Client: My target is a fatty acyl-CoA reductase from Solanales: MEFLVGKSILITGATGFLAKVLVEKILRTQPDIKKLYLLIRANDSVSAIERFKTEVIDSELFRVVKEKYGDKFKALVEEKVFPVAGDISFKELGIQNDEQLSGELDIIINSAATTIFDERYDVAMSINTMGAANVLSFAKKCHNLKMIVHVSTVCMYIEYSTALNLGEIVRWP

My starting minibinder is: MSWEEAFEEGLREAFRRAREARRTTGEPPIVTVQIPFIDEGGRRATVQVAVPDPDAEEAAREILRLIAENLR

Consultant: All the structures and binding outcomes here are computed predictions, not assay results.

Client: What does changing the binder by F7S/I67P do to its affinity?

Consultant: It is predicted to reduce it. In the starting design, binder F7 in the first helix rests on target W172, and binder I67 in the second helix meets target L22. The variant has no reliable bound arrangement. Serine gives up an aromatic ring and proline tends to break helices, so either change could be responsible.

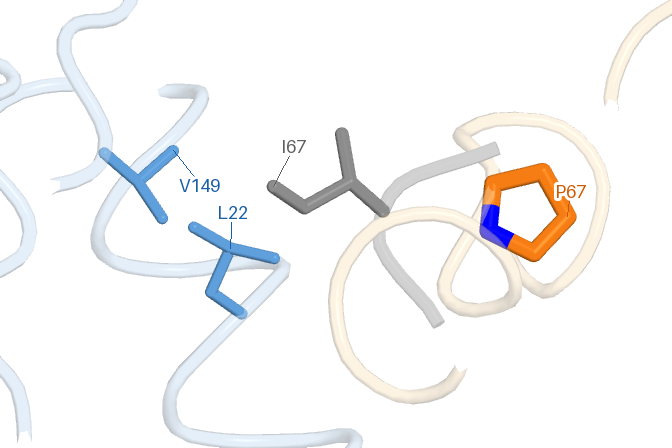
I67P near target L22 and V149, overlaid on the earlier pose, with the old side chain gray, the new one orange and target residues blue. In every panel, a dashed line is a polar contact in that particular model; the text follows the consensus of the predictions, so the two can differ.

Client: What is the expected outcome of I35Y/V47Y relative to the running best?

Consultant: Binding is likely impaired, and the model cannot place this variant with confidence. Binder I35 has no stable contact to lose, but V47 touches target V151 from the binder's second strand, which pairs with a target strand through backbone hydrogen bonds. Tyrosine may be too bulky there.

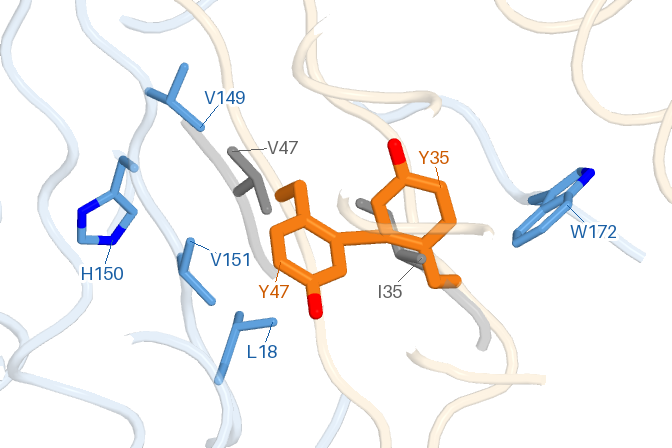
V47Y and I35Y with target L18, V149, H150, V151 and W172.

Client: Does A18V/I30L/V47P make the binder less effective?

Consultant: Yes, it is predicted to be less effective, again without a dependable pose. Beforehand, binder A18 has no lasting contact and binder I30 only grazes target E168. I suspect V47P, since proline lacks a backbone amide hydrogen and fits poorly within a sheet, although it is not tested alone.

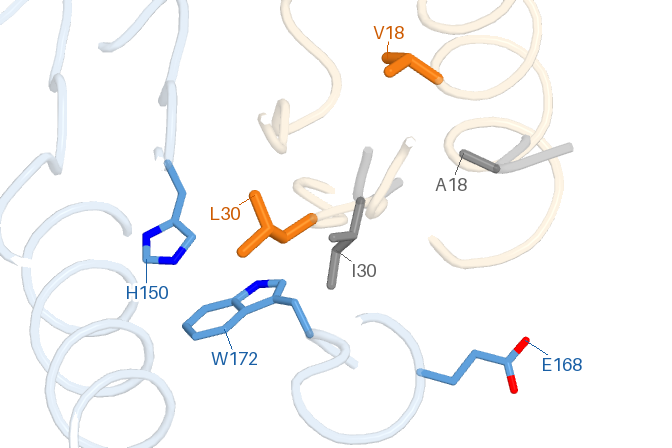
I30L and A18V with target H150, E168 and W172.

Client: Would Q34T/P52L outcompete the running best?

Consultant: Yes, by a large predicted margin, and it becomes the running best. Binder P52, in the loop after the second strand, only skims the target. Leucine there nestles against target L145, K146, M147 and I148 and forms a backbone hydrogen bond with K146. As the pose shifts, binder D53 also bonds to that backbone, while T34 gives up glutamine's faint contacts. Replacing proline plausibly extends the strand pairing and adds nonpolar packing, but the changes share the credit.

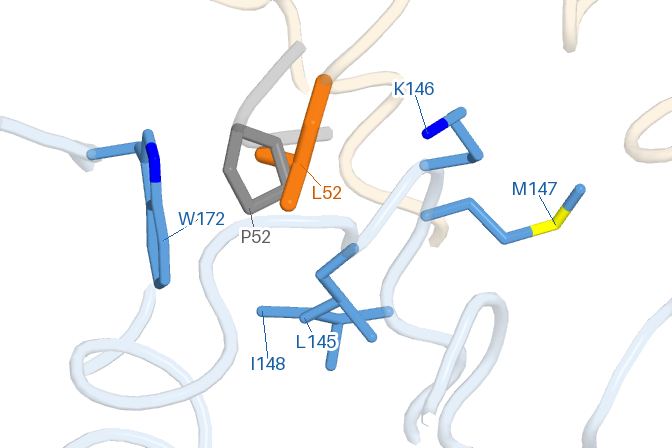
P52L with target L145, K146, M147, I148 and W172.

Client: Does A45S/A59G show enhanced affinity over the running best?

Consultant: No, predicted affinity is greatly diminished. Binder S45 gains a hydrogen bond to target T153, which alanine hardly reaches, and position 59 stays in slight contact. However, the binder moves, separating its E62 from target F3 and its I63 from target V149. Glycine may destabilize the second helix, outweighing the new bond.

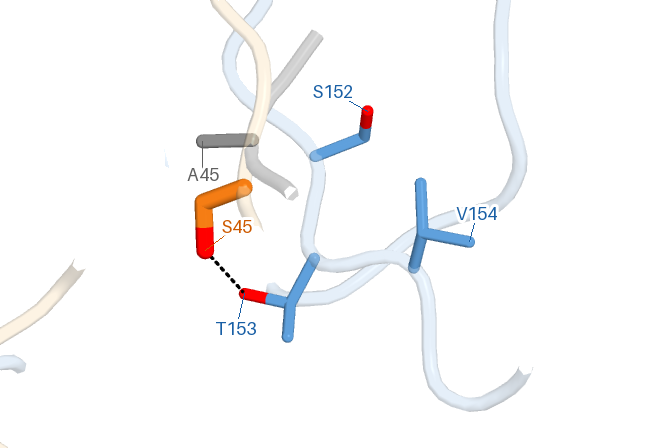
A45S with target S152, T153 and V154.

Client: Would ordering Q48Y/L52M/L66Y give me a better binder than I have now?

Consultant: No, the prediction is a much worse one. Binder Y48 keeps its backbone bond to target H150 and adds packing there, while binder M52 retains leucine's partners. Binder Y66 trades target F3 for V21 and L22, and binder I63 loses target I107 and V149. The larger ring at 66 may push the helix out of its seat.

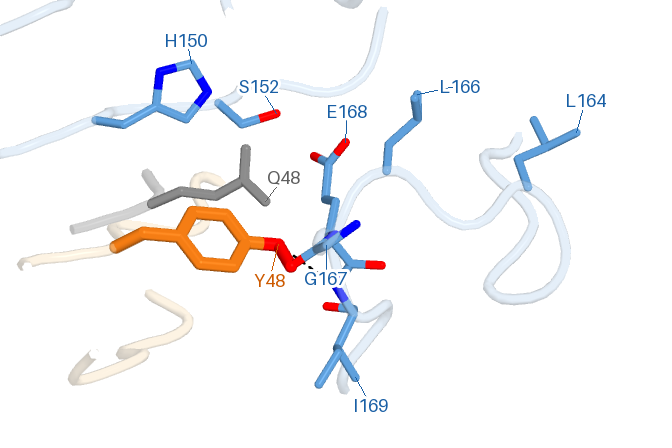
Q48Y with target H150, S152, L164, L166 and I169.

Client: What does R43Y/A45L/A60P do to affinity?

Consultant: It lowers the modelled affinity. Binder Y43 adds target F117 to the existing C155 contact, binder L45 settles against target V151 and T153, and binder P60 still meets target M147. Yet the pose shifts, and binder E62 and I63 lose target F3 and I107, respectively. A proline in the helix may cost more than the added packing returns.

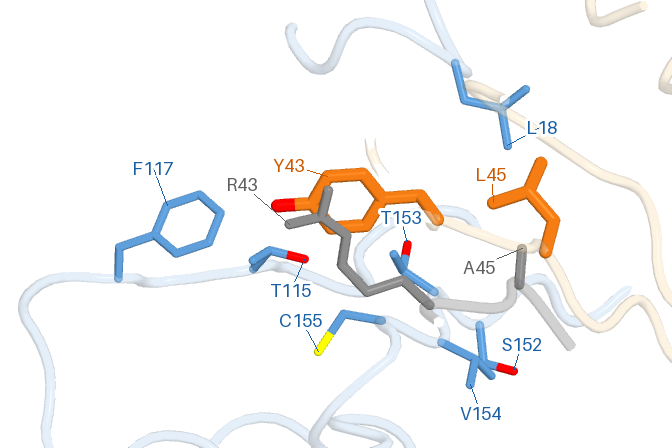
R43Y and A45L with target F117, T153, V154 and C155.

Client: How is R43N/Q48K/A60L expected to compare with the running best?

Consultant: Binding is likely to be severely impaired. Binder position 43 switches from target C155 to V154, and binder K48 preserves the backbone bond to target H150. Binder L60 touches target M147 as alanine does, but binder I63 loses that same partner. Leucine could be crowding the helix, though the altered charges may also matter.

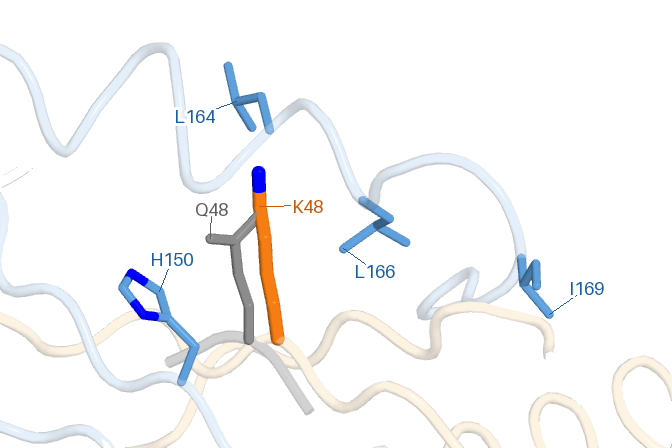
Q48K with target H150, L164, L166 and I169.

Client: Does R43E/A56V render the binder less effective?

Consultant: Yes, less effective in the prediction. Reversing the charge at binder position 43 replaces packing against target C155 with glancing contacts. Binder V56 reaches target M147 as well as K146, but the pose moves and binder I63 loses target I107. Either loss could contribute.

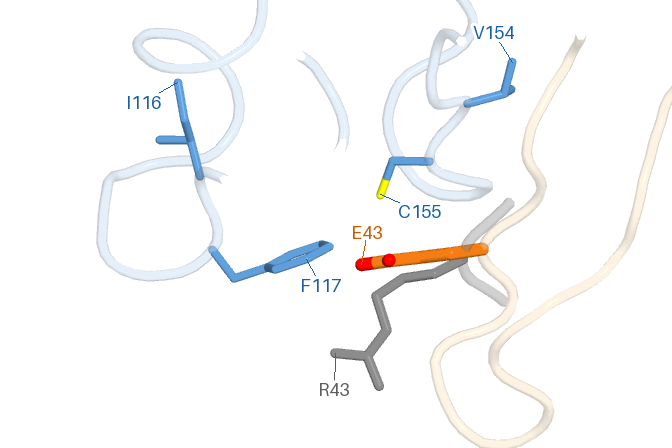
R43E with target I116, F117, V154 and C155.

Client: Would F37S/A50I/N70A outcompete the running best?

Consultant: Yes, the model suggests it would, so these changes join Q34T/P52L in the running best. Binder I50 keeps alanine's backbone bond to target I148 and adds side-chain packing against it. Binder A70 meets target V21 as asparagine does, while binder S37 gives up the ring's contact with target T153. Isoleucine suits strands and alanine suits helices, which may explain the gain, but no change is isolated.

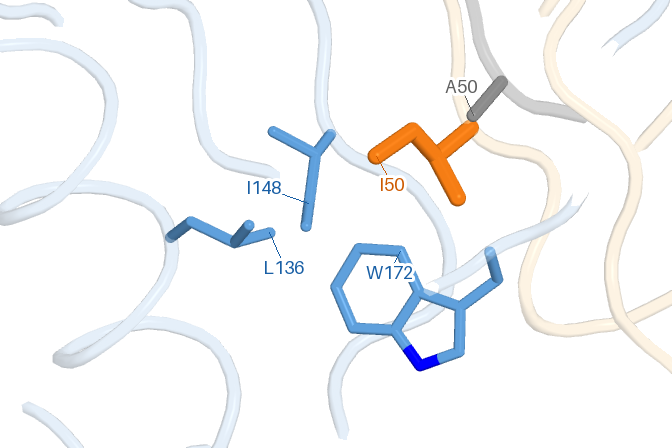
A50I with target L136, I148 and W172.

Client: Does S37F/A59L show enhanced affinity over the running best?

Consultant: No, computed affinity is comparable, so neither change is kept. Binder F37 recovers target T153, and binder L59 fits against target F3, I107 and M147, where alanine makes little contact. Meanwhile, binder I67 loses target L18. The gains and the loss may offset each other.

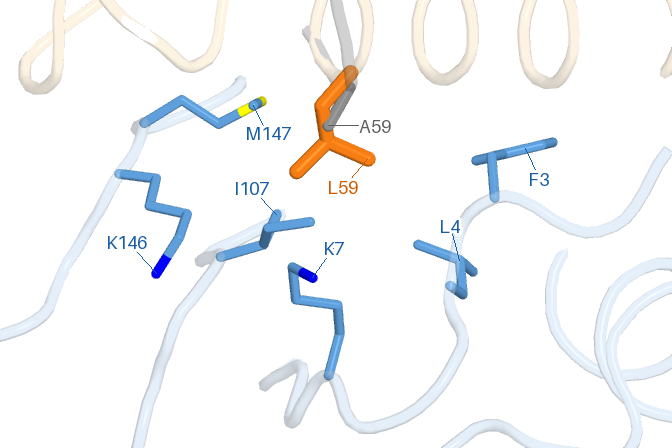
A59L with target F3, L4, I107 and M147.

Client: Would ordering I30S/A59L give me a better binder?

Consultant: No, a worse one is expected. Binder L59 makes the same contacts as in the previous variant, but now the pose shifts and binder T46 loses a hydrogen bond to target S152. Binder S30 merely brushes target E168. Although isoleucine there has no steady target partner, it may support the binder's first strand better than serine.

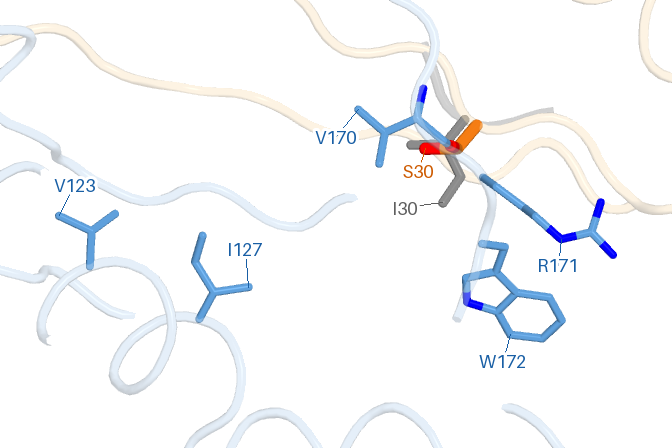
I30S with target V123, I127, V170 and W172.

Client: What does V51T/L71E do to affinity?

Consultant: It reduces predicted affinity. Binder position 51 stays at the fringe of target K146. Binder L71 lies against target L18, whereas glutamate scarcely reaches it, and the shifted pose also parts binder L52 from target M147. A charge beside that nonpolar helix surface is a plausible cause, despite a new backbone bond between binder T34 and target A163.

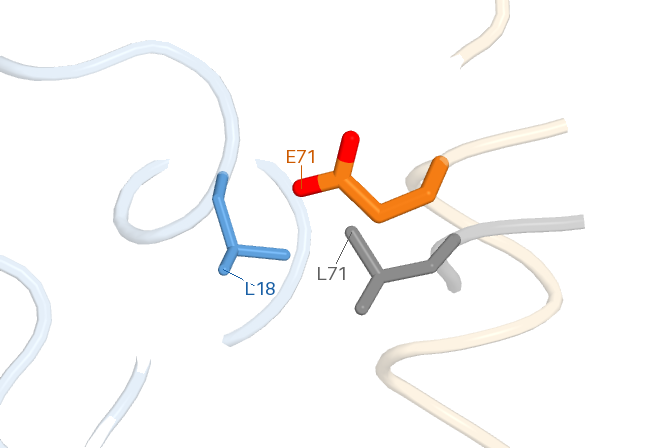
L71E with target L18.

Client: What binding outcome should I expect from A18K/R43Y?

Consultant: Binding is predicted to be far weaker than for the running best. Binder K18 reaches target E168, where alanine has no partner, and binder Y43 leans on target T115 and T153 instead of grazing V154 and M156. Binder V49 and L52 both lose target M147, so the new peripheral contacts may draw the binder away from its central ones.

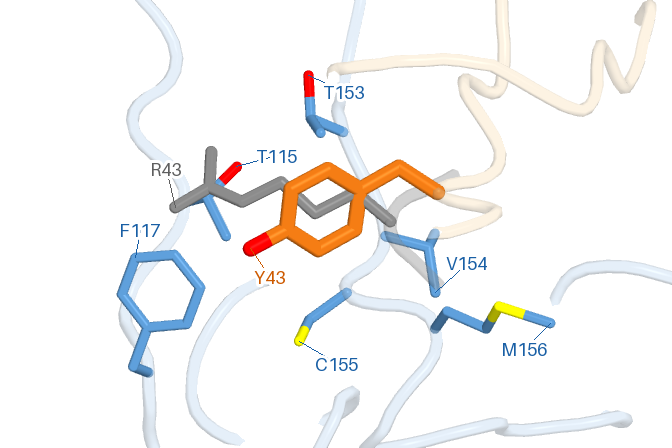
R43Y with target T115, F117, T153, V154 and M156.

Client: Does A18T/L52I/A70V make the binder less effective?

Consultant: Yes, it is modelled as less effective. Binder position 18 remains without a stable contact. Binder I52 keeps the backbone bond but loses leucine's contacts with target M147 and W172, perhaps because it branches closer to the backbone. Binder V70 adds target L18 and K25, while binder I67 loses its hold on that leucine.

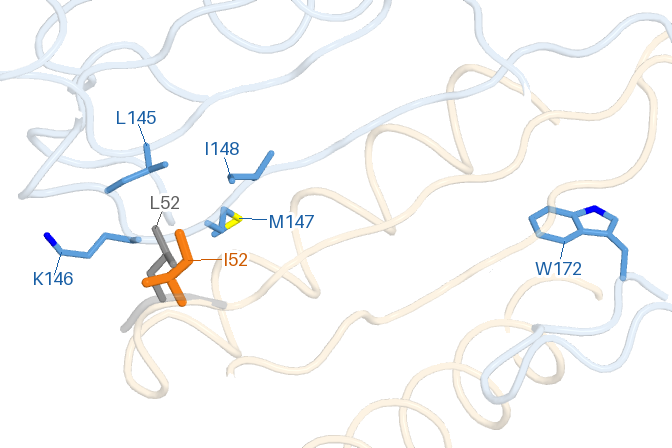
L52I with target L145, K146, M147, I148 and W172.

Client: Would Q48E/I50T outcompete the running best?

Consultant: Plausibly not; they are predicted to be evenly matched, and the running best stays. Both positions keep their backbone bonds, to target H150 and I148, although threonine loses isoleucine's packing. That suggests backbone pairing matters more here than the side chains, and cautions against crediting the earlier gain to that packing alone.

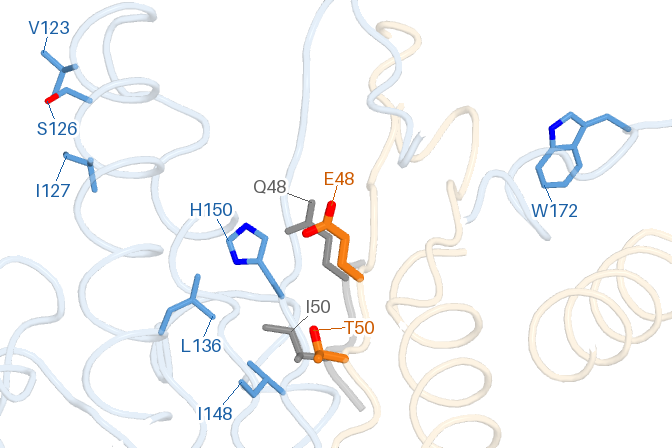
Q48E and I50T with target I127, L136, I148 and H150.

Client: Does R17A/I30W/G42F show enhanced affinity?

Consultant: No, predicted affinity is comparable, and the changes are not carried forward. Binder position 17 stays clear of the target and position 42 remains marginal. Binder W30 gains target I127, L136 and I148, but binder P28 loses target W172 and binder V49 loses target M147. The variant seems to exchange one set of nonpolar contacts for another.

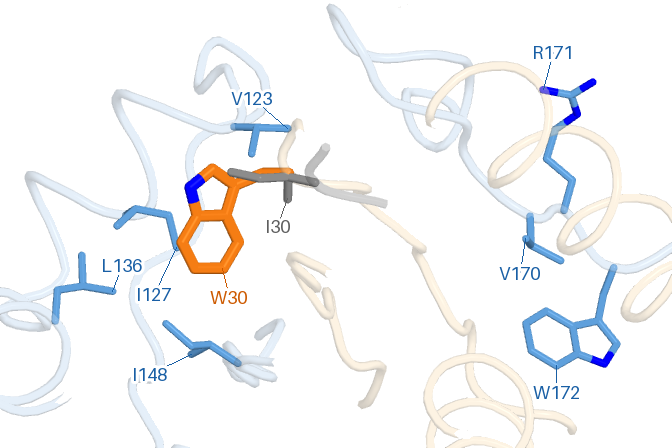
I30W with target I127, L136, I148 and W172.

Client: Would ordering A59I/I67V/E69W give me a better binder?

Consultant: No, an equivalent one is expected, so the running best stands. Binder I59 makes firmer contact with target M147, which binder I63 loses. The shorter V67 keeps target L22 but not L18. Binder W69 gives up glutamate's salt bridge to target K25 while lying against both K25 and V21, so that charge pair appears replaceable in this combination.

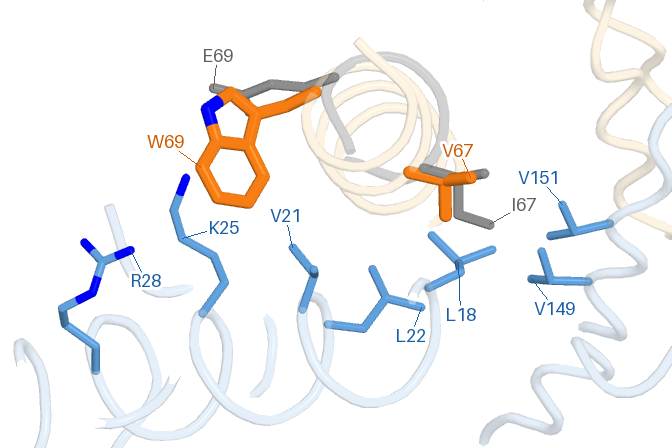
I67V and E69W with target L18, V21, L22 and K25.

Client: Which design is best overall?

Consultant: The one carrying Q34T/F37S/A50I/P52L/N70A, which is predicted to bind far better than the start and has a confidently modelled interface: MSWEEAFEEGLREAFRRAREARRTTGEPPIVTVTIPSIDEGGRRATVQVIVLDPDAEEAAREILRLIAEALR

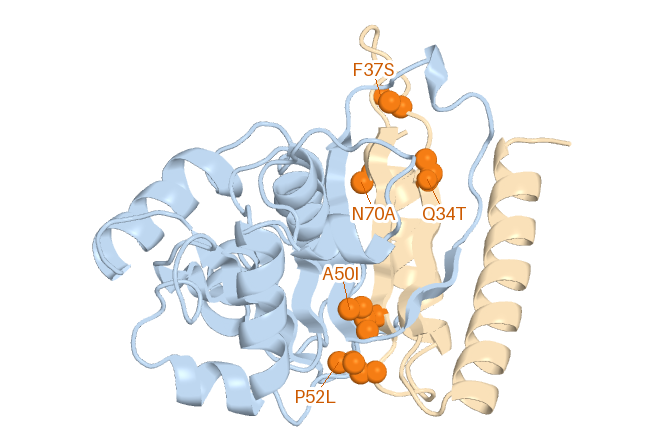
The final complex, with the target pale blue, the binder pale orange and side chains that differ from the start as orange spheres.

Client: What does this target want from a binder?

Consultant: The predictions favor a paired strand beside a largely nonpolar helix face. Binder R44, T46, Q48 and I50 bond to the backbone of target V154, S152, H150 and I148, so these positions call for residues compatible with a strand. Between them, binder V47 and V49 supply compact nonpolar side chains for target V151, V149 and M147. Leucine is the favored residue at binder position 52, where it covers target L145 through I148 and, with binder D53, extends the backbone bonding to target K146.

On the helix, the predictions favor aliphatic side chains at binder 63, 66, 67 and 71, facing target F3, I107, L18 and L22, with small alanines at binder 60 and 70. They disfavor variants with proline in the paired strand, proline or glycine in that helix, tyrosine at 47 or 66, glutamate at 71, or the tested replacements of binder R43. Each of those comes with other changes, so the individual warnings are inferences. Extra contacts alone do not ensure better predicted binding, especially when they come at the expense of packing around target M147 and I107.